An antibody Fv against a bacterial SMI1/KNR4 family protein

The surface this Fv covered on its target, a bacterial SMI1/KNR4 family protein, was a patchwork of helix, strand and loop, where aromatic side chains lay among acidic ones. Every structure and binding change we will discuss came from computer prediction, and none was measured in the lab.

Target sequence: MNNYQELLPTGYQWVKKQSIFGYEPFSQLQPWYLLSEEKIFWVHKNWRTDKKILVFAQRQDCDSLAGINFDENLNEFNEIYLIQGWTPEGFEIIETYKTFWEWFKSVIDDIQEWVEVE

Starting design: VH: EVQLVESGGGLVKPGGSLRLSCAASGFTLSNALMNWVRQAPGKGLEWVGRIGPPYPPQPTDYAAPVKGRFTISRDDSKNTLYLQMNSLKSEDTAVYYCTTRRYIYRTRITEDYWGQGTLVTVSS VL: QSVLTQPPSVSGAPGQRVTISCTGSSSNIGGGNQVYWYQQLPGTAPKLIIYGNNRRASGVPDRFSASKSGPSASLAITGLQAEDEADYYCQSYDFSPETPLVFGTGTKVTVL

Modelled complex:
């Protein structure tokens, strides 16, 4: 069992504790799904890159992922990267959030867009 | 430019097997969520299955009529998606499409890409 | 297997308005999932015309519009033109593990 718990930000821990999470077939954060513990992964261990990013969330409708940037230090939480795998090179970082909460606010914006009717 | 090109369709007897290919260009297929969709002659669109990136690990999903008979796979070195079809039935006769959806996060625009399709005919 | 229900056909004269209904359930559209619309000309792959319930894809004229209410969605074509004669499909996501990507039954639009 991986011990990601100490690496995940306080905001993530709070959201998880509230049972505000989701997997197939349903997510309370639709279109975002938080990854189950066995699916959380390191980019540098599984993709062709040296970037130390711990991926913890994905979109249901496309290849966008959210991950925590661990610069050269694996013991600090920092920025959240929005990652998209839509390039010939494999993936790109398409957005950066200073905190987990800034990313989570963007999740709320995505939920609004997902459900909005005009 | 994104392109998807299916191949490998043809005539096959019931109980037979066939492997379809979907060659991708303009993006890295192994990082995309890919679907197979089929359309029987004169009928509507029907989802067949999907495969996501290997990380995060996700099960490959299949529609009930094909589960256990069809297998989706990919070859990252060839940027190619496959549909292995076994134990084929007459109701599997259809044009088969590979398709993917891109959401451009900064502009909130969704784009779909479809191949031209390849016809599979299952007939005695 | 989950399916979105559409009328088999609708027709109108040039310049008229036609609407195409798409009825789902609480497991898809009614559960808050987005609706997409496809136009399919004979012998071709489907082309996305509406995404995100009501947004037109690039190059799609503004006489195409769409809306969603509860478990149902609607595509409207105003100023109907001969080139609009095609098959139209709605599409959404379903919470069923058997059909996460669900299509409508399809509607043939005929221009009289």
């Amino acid at each position: 069992m991986n011990n990601y718990q100490e690496l995940l930000p306080t905001g993530y821990q709070w959201v998880k504790k509230q049972s505000i999470f989701g997997y197939e077939p349903f997510s309370q954060l639709q279109p975002w799904y938080l990854l189950s513990e066995e699916k959380i992964f390191w980019v540098h261990k599984n993709w062709r890159t040296d970037k130390k990013i711990l991926v913890f969330a994905q979109r249901q409708d496309c290849d966008s992922l959210a991950g925590i940037n661990f610069d050269e230090n694996l013991n600090e939480f920092n920025e959240i990267y929005l990652i998209q795998g839509w390039t010939p090179e494999g993936f790109e970082i398409i957005e950066t959030y200073k905190t987990f909460w800034e990313w989570f606010k963007s999740v709320i914006d995505d939920i609004q867009e997902w459900v909005e009717v005009e | 430019e994104v392109q998807l090109v299916e191949s490998g369709g043809g005539l096959v007897k019931p109980g037979g097997s066939l492997r379809l290919s979907c060659a991708a260009s303009g993006f890295t297929l192994s990082n995309a969520l890919m679907n197979w969709v089929r359309q029987a002659p004169g009928k509507g669109l029907e989802w067949v299955g999907r495969i996501g990136p290997p990380y995060p690990p996700q099960p490959t999903d299949y529609a009930a009529p094909v589960k256990g008979r069809f297998t989706i796979s990919r070859d990252d070195s060839k940027n190619t998606l496959y549909l292995q079809m076994n134990s084929l039935k007459s109701e599997d006769t259809a044009v088969y499409y590979c398709t993917t959806r891109r959401y451009i996060y900064r502009t909130r625009i969704t784009e779909d890409y479809w191949g031209q399709g390849t016809l599979v005919t299952v007939s005695s | 297997q989950s399916v979105l229900t559409q009328p088999p056909s609708v027709s109108g004269a040039p310049g008229q308005r036609v609407t195409i209904s798409c009825t789902g359930s609480s497991s898809n559209i009614g559960g808050g999932n987005q609706v997409y619309w496809y136009q399919q000309l004979p012998g071709t792959a489907p082309k996305l015309i509406i995404y995100g319930n009501n947004r037109r894809a690039s190059g799609v004229p503004d006489r195409f519009s769409a809306s969603k209410s509860g478990p149902s969605a609607s595509l409207a074509i105003t100023g109907l033109q001969a080139e609009d004669e095609a098959d139209y499909y709605c599409q959404s996501y379903d919470f069923s593990p058997e059909t996460p990507l669900v299509f409508g039954t399809g509607t043939k639009v005929t221009v009289l």

H: and L: mark the binder's heavy and light chains, and residues without a prefix belong to the target. Numbering runs sequentially along each chain. Each round tried replacements on the best design so far, the incumbent.

Round 1. Once H:R101W + H:R102G + L:G32I was introduced, the binder was predicted to bind more loosely. In CDR-H3, H:R101 had grazed D61 and C62, and H:R102 had lain against W86. L:G32 in CDR-L1 had brushed W114 and V115. The model could not place the variant reliably, so its new contacts were unknown. Losing positive charge near an acidic loop was one possible cost.

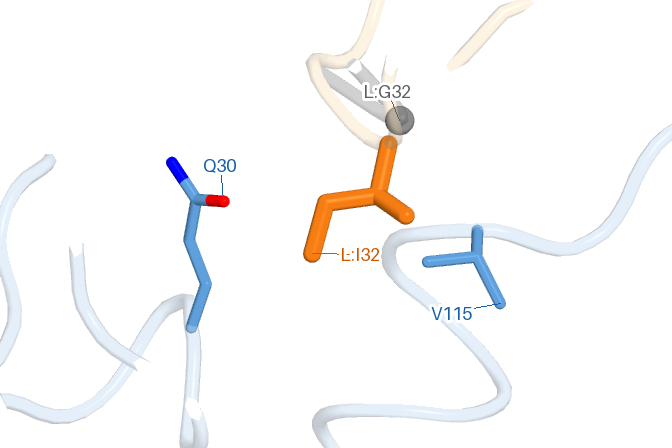
L:G32I near target Q30 and V115, laid onto the earlier pose, with the old side chain gray, the new one orange and target residues blue. Throughout, dashed lines are the polar contacts of just the one model drawn; the description keeps to bonds found in a majority of the models.

Round 2. Against the target, H:R106V + H:Y113L + L:F95E performed worse than the incumbent in the prediction. H:R106 had only skimmed I94 and E95, but H:Y113 had rested on W86, and L:F95 in CDR-L3 on F26 and Q30. No dependable pose emerged. Two rings with aromatic partners disappeared together, and glutamate in particular seemed a poor neighbor for F26.

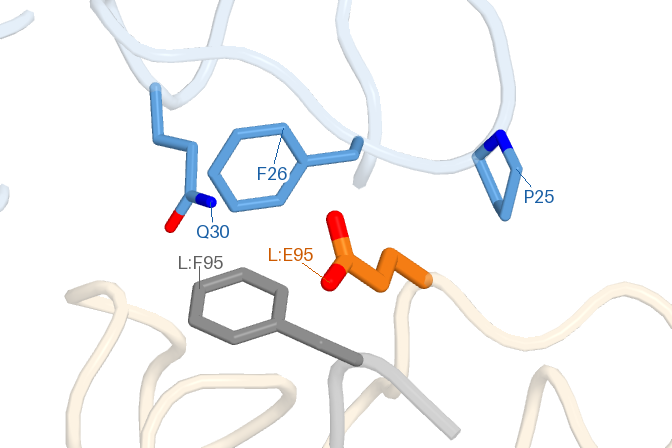
L:F95E beside target P25, F26 and Q30.

Round 3. In the presence of H:Y105E + L:Y93F, predicted binding appeared diminished. H:Y105 in CDR-H3 had covered L82 and I94 and hydrogen-bonded to Y97, while L:Y93 had touched D61 and W114. The variant's position was uncertain. Glutamate may have brought negative charge too near D110, though the hydroxyl lost from L:Y93 could also have mattered.

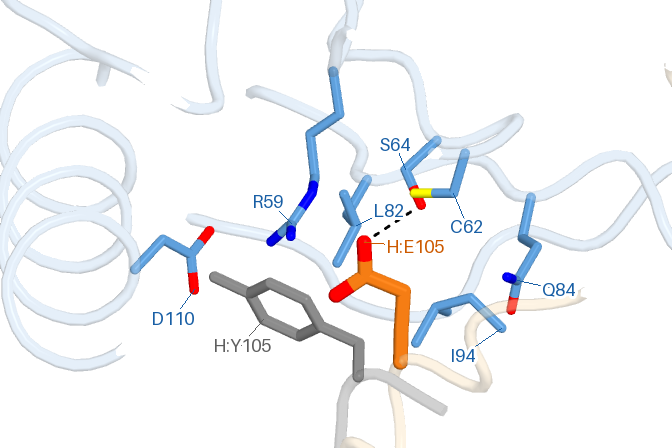
H:Y105E among target R59, L82, I94 and D110.

Round 4. Next came H:G26S + H:T100I + H:Y103S, which was expected to weaken the complex. H:G26 had lightly met P88, and H:T100 had sat against W86. H:Y103 had done more, contacting R59 and C62 and hydrogen-bonding to E113 and, through its backbone, to Q84. Serine could hardly span that distance, but without a trustworthy pose this remained an inference.

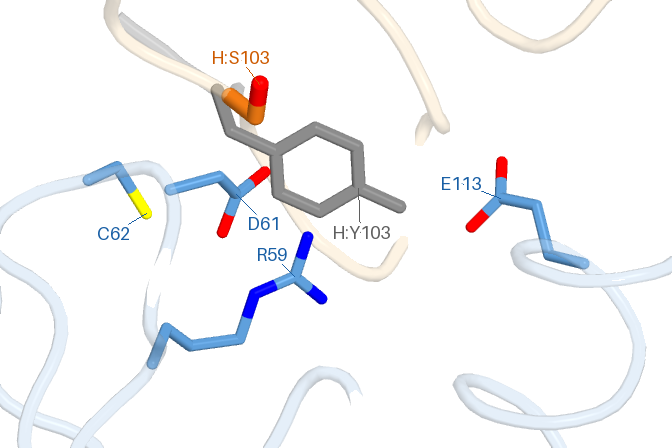
H:Y103S laid onto the earlier pose, near target R59, C62 and E113.

Round 5. With H:A32I + H:Y105F + L:G32Y in place, the modelled binder held the target more loosely. H:A32 in CDR-H1 had just reached D63 and W86, so two small residues at the interface grew, perhaps beyond the room available. Phenylalanine also removed the hydroxyl that H:Y105 had offered Y97. No settled pose distinguished these explanations, and we still had the starting design.

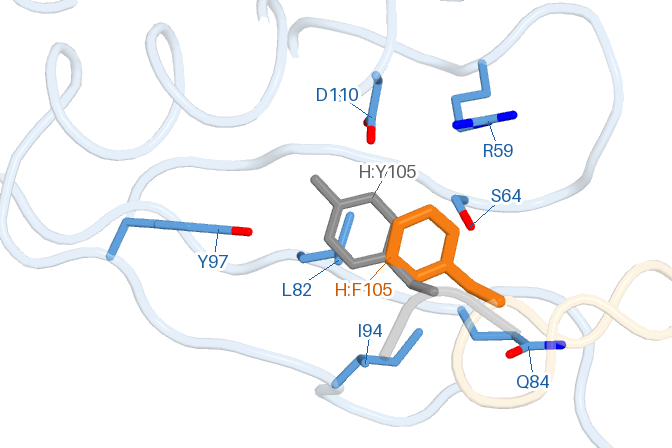
H:Y105F near target L82, I94 and Y97.

Round 6. The H:F27N + H:R102H + L:N33H variant performed far better than the incumbent in the model and took its place. H:F27 in CDR-H1 had simply leaned on W86, whereas asparagine also hydrogen-bonded to its backbone and touched T87. H:H102 kept arginine's W86 contact, reached Q84 and hydrogen-bonded to D63. L:H33 bonded to Q30 and Q60, where asparagine had bonded to Q30 and W114. H:A24 and H:L29 joined the residues around W86, although H:R108 lost its salt bridge to D110. Compact polar side chains may have allowed a closer fit, but the credit belonged to the set.

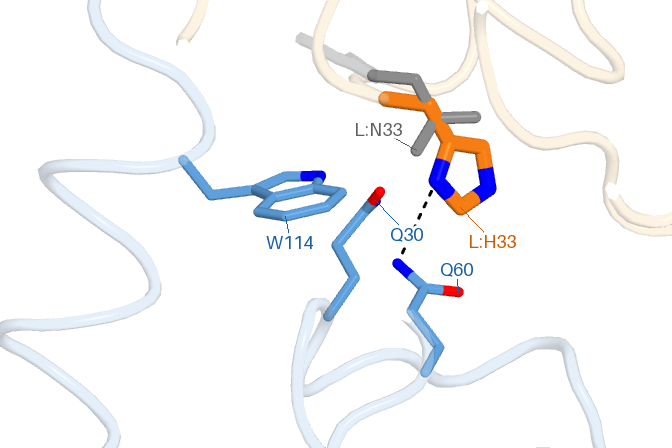
L:N33H with target Q30, Q60 and W114.

Round 7. Given H:G26E + H:L29I + L:R55D, computed binding appeared greatly diminished. H:G26 had been at the edge of P88, H:L29 against W86, and L:R55 in CDR-L2 in a salt bridge with E113. The variant could not be positioned with confidence. Aspartate would have turned that attraction into repulsion, although either heavy-chain replacement might also have disturbed CDR-H1.

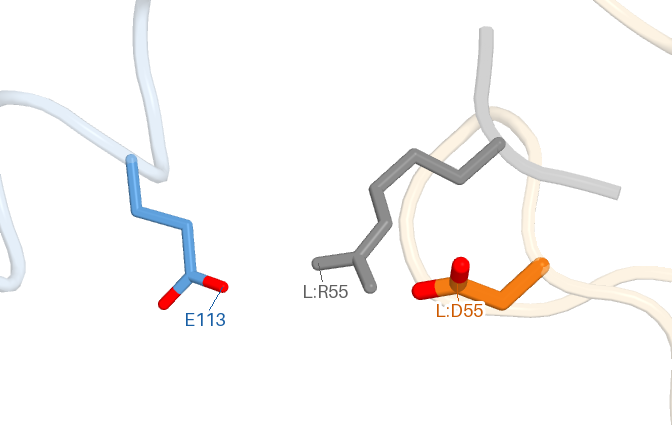
L:R55D opposite target E113.

Round 8. Consider H:T28I + L:P100V, which was expected to weaken the complex severely. H:T28 had shared a backbone hydrogen bond with T87, bonded to the backbone of P88 and touched G90. Isoleucine lacks the hydroxyl that suits such exposed backbone. No reliable pose confirmed this reading, and L:P100, despite having no lasting target contact, may have helped shape CDR-L3.

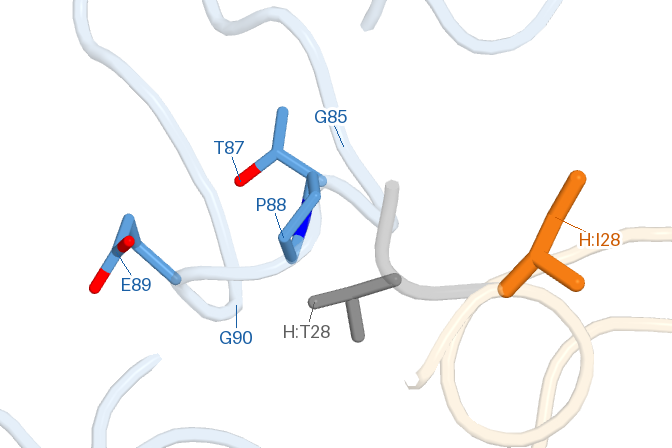
H:T28I against target T87, P88 and G90.

Round 9. Once it carried H:T28I + H:Y105R + L:H33N, the binder was predicted to bind far more loosely. The hydroxyl of H:T28 was gone again. H:Y105 had by now been bonding to R59 and touching L82, and arginine might have repelled R59. L:H33, the partner of Q30 and Q60, reverted to asparagine. With the pose unresolved, we could not apportion the loss.

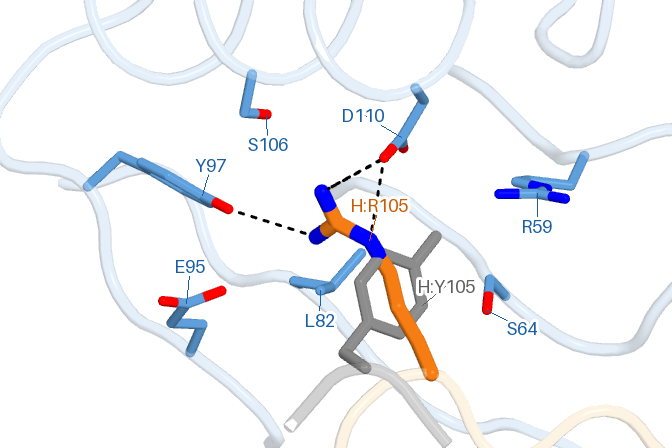
H:Y105R near target R59, L82 and D110.

Round 10. In the calculation, H:T28V + H:R108K + L:F95V performed far worse than the incumbent. H:R108 had formed a salt bridge with E113, and L:F95 had rested against F26. Lysine kept the charge, while valine at L:95 gave up the ring. No credible pose resulted. Valine nearly matches threonine in shape, so suspicion fell again on the H:T28 hydroxyl, though it was never removed alone.

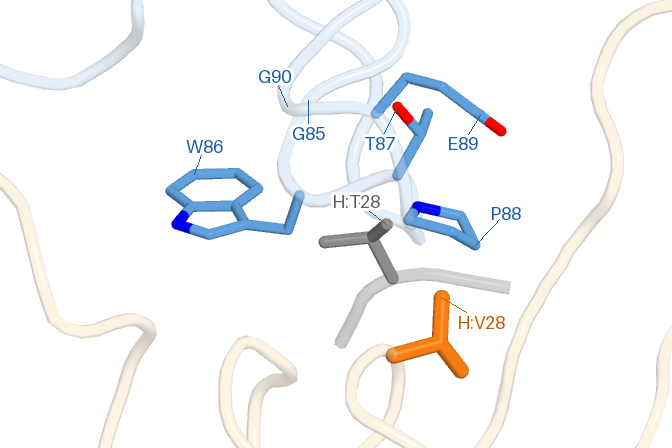
H:T28V beside target W86, T87, P88 and G90.

Round 11. In the presence of H:N27F + H:L33F, modelled binding appeared sharply reduced. Restoring phenylalanine at H:27 removed the amide suited to bonding with the W86 backbone. H:L33 in CDR-H1 had fitted against D61 and C62, where a rigid ring may have been too bulky. The model found no convincing arrangement, and the round 6 design stayed.

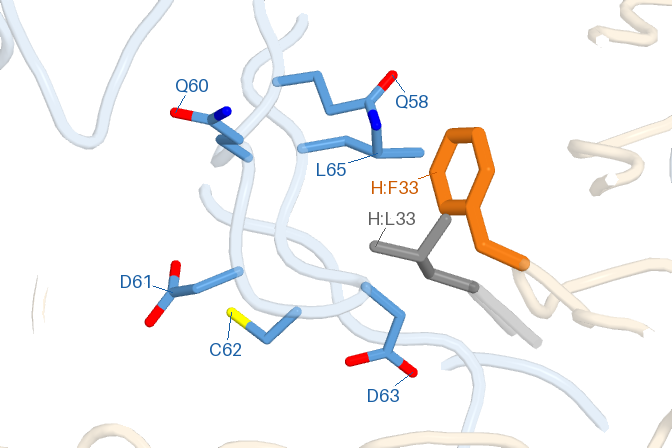
H:L33F near target Q60, D61 and C62.

Round 12. Then came H:S30V + H:N31F, which was expected to strengthen the complex and became the incumbent. H:S30 had made no lasting contact, but valine met W47 and G90. H:N31 had hydrogen-bonded to W47 and the G90 backbone. Phenylalanine gave up those bonds and settled among F41, V43, N46, W47, L65 and F91. Covering this largely hydrophobic patch probably repaid the lost bonds, including one between L:H33 and Q60.

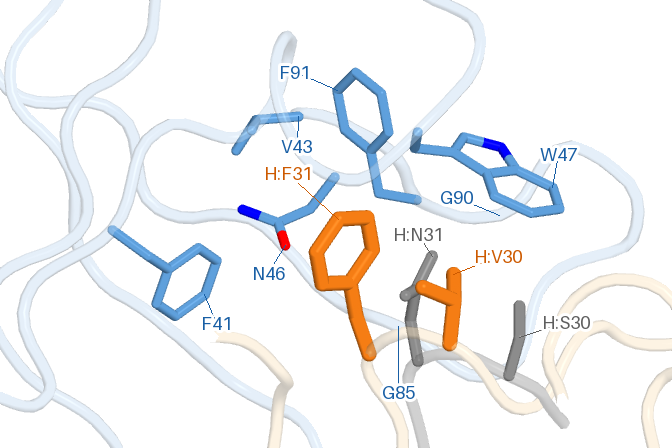
H:N31F and H:S30V at target F41, V43, W47 and F91.

Round 13. Once H:P54G + H:Y105K + L:L101R was introduced, the binder was predicted to bind more tightly, and we carried all three forward. H:Y105 had hydrogen-bonded to R59 and D110 and touched L82 and I94. Lysine retained L82 and formed a salt bridge with D110. In CDR-H2, H:P54 had touched N46, while glycine only brushed F41, and neighboring H:Y55 gained a bond to the N46 backbone. L:101 made no persistent contact before or after, and L:R55 lost its bridge to E113. Lysine's nonpolar stem and charged tip seemed well matched, but arginine had been in a losing set, so charge alone was no established explanation.

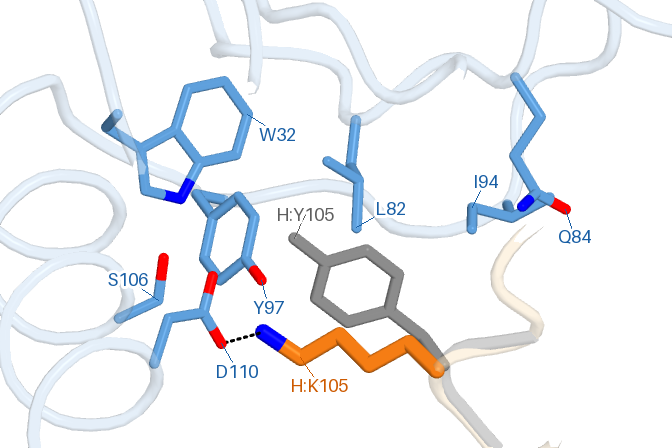
H:Y105K with target L82, I94 and D110.

Round 14. Against the target, H:L33H + H:P57F was computed to perform far worse than the incumbent. H:L33 had nestled against Q60, D61 and C62, while H:P57 in CDR-H2 had only grazed E38 and K39. The pose became unreliable. As in round 11, a ring may have fitted badly in leucine's place, though losing proline could also have reshaped CDR-H2.

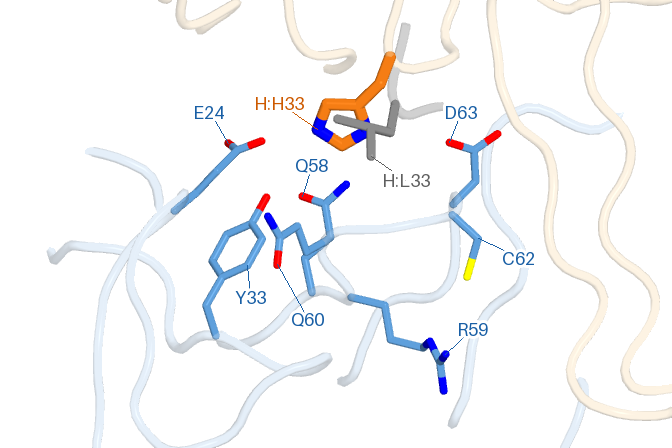
H:L33H near target Q58, Q60 and C62.

Round 15. With H:A32W + H:R50I, predicted binding appeared much diminished. H:A32 now sat directly against W86, probably leaving little room for tryptophan. H:R50 in CDR-H2 had hydrogen-bonded to the Q60 backbone, which an isoleucine side chain cannot do. Either could have hurt, and the model offered no firm placement to decide between them.

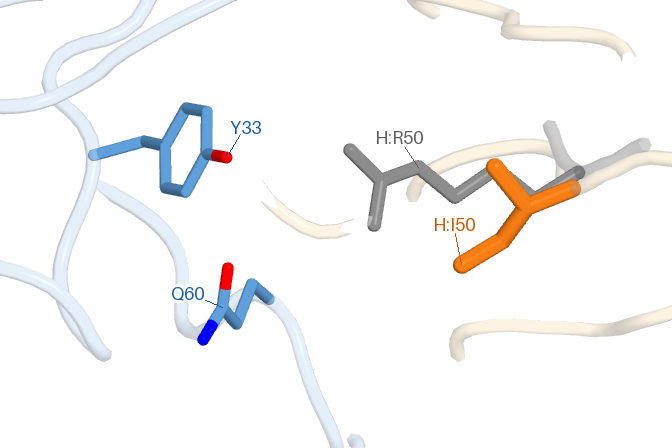
H:R50I laid onto the earlier pose, near target Y33 and Q60.

Round 16. Take H:F31N + H:G54E + L:Y93W, which was expected to weaken the complex greatly. The reversion withdrew the ring lying among F41, V43, W47 and F91. Glutamate put a charge where glycine had skimmed F41, and tryptophan enlarged the residue touching D61 and W114. The loss was consistent with a hydrophobic preference at H:31, but the pose was uncertain and the cause was not isolated.

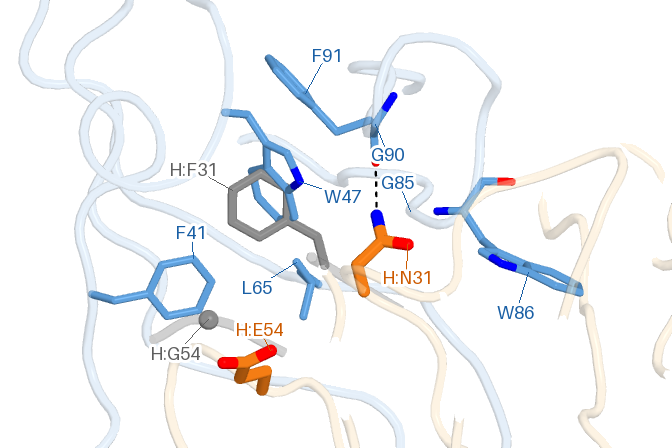
H:F31N and H:G54E near target F41, W47 and F91.

Round 17. Once H:Y55T + H:H102N was introduced, the binder was predicted to bind about as before, so the incumbent remained. Like tyrosine, H:T55 touched F41 and hydrogen-bonded with N46, now through its own backbone, and it also reached K39. H:N102 kept histidine's bond to D63 but lost contact with Q84 and W86. H:L29 also left W86, and H:Y103 lost its bond to Q84, while H:F31 regained N46. Preserving the links to N46 and D63 may have been enough.

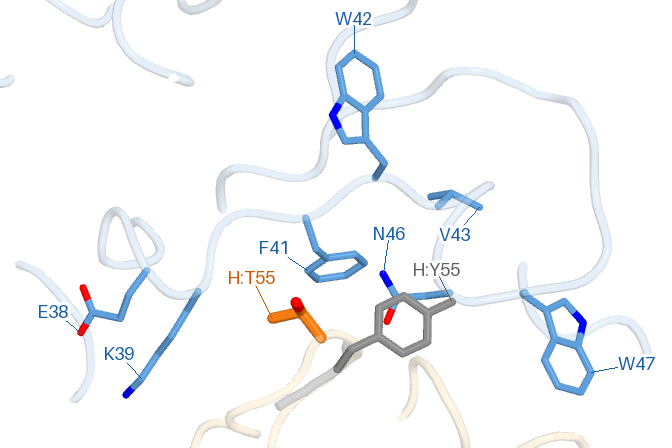
H:Y55T beside target K39, F41 and N46.

The best design overall was therefore that of round 13, with a confidently modelled interface and far better predicted binding than the start. It carried H:F27N + H:S30V + H:N31F + H:P54G + H:R102H + H:Y105K + L:N33H + L:L101R.

Final design: VH: EVQLVESGGGLVKPGGSLRLSCAASGNTLVFALMNWVRQAPGKGLEWVGRIGPGYPPQPTDYAAPVKGRFTISRDDSKNTLYLQMNSLKSEDTAVYYCTTRHYIKRTRITEDYWGQGTLVTVSS VL: QSVLTQPPSVSGAPGQRVTISCTGSSSNIGGGHQVYWYQQLPGTAPKLIIYGNNRRASGVPDRFSASKSGPSASLAITGLQAEDEADYYCQSYDFSPETPRVFGTGTKVTVL

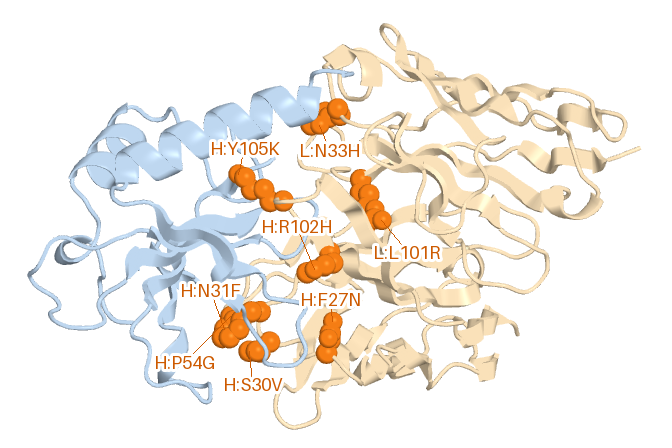
The whole final complex, with the target pale blue, the binder pale orange and side chains that differ from the start as orange spheres.

So what did this target want? Replacements always came in groups, so the preferences are inferred. The predictions favored enclosing W86 with heavy-chain framework, CDR-H1 and CDR-H3 residues, including a small H:A32, while polar H:N27 and H:T28 bonded to the backbone from W86 to P88. They favored hydrophobic H:V30 and H:F31 at the patch formed by F41, V43, W47 and F91, and leucine at H:33 against Q60 to C62.

The acidic residues suited hydrogen-bond donors and positive charges: histidine or asparagine at H:102 for D63, H:K105 for D110, and H:Y103 and H:R108 for E113. On the light chain, H-bonding L:H33 and aromatic L:Y93 and L:F95 covered Q30 and W114. H:55 tolerated threonine as well as tyrosine. The predictions argued against removing the H:T28 hydroxyl, enlarging H:A32 or L:G32, putting rings at H:33, and placing acidic side chains near D110, E113 or the exposed aromatic rings.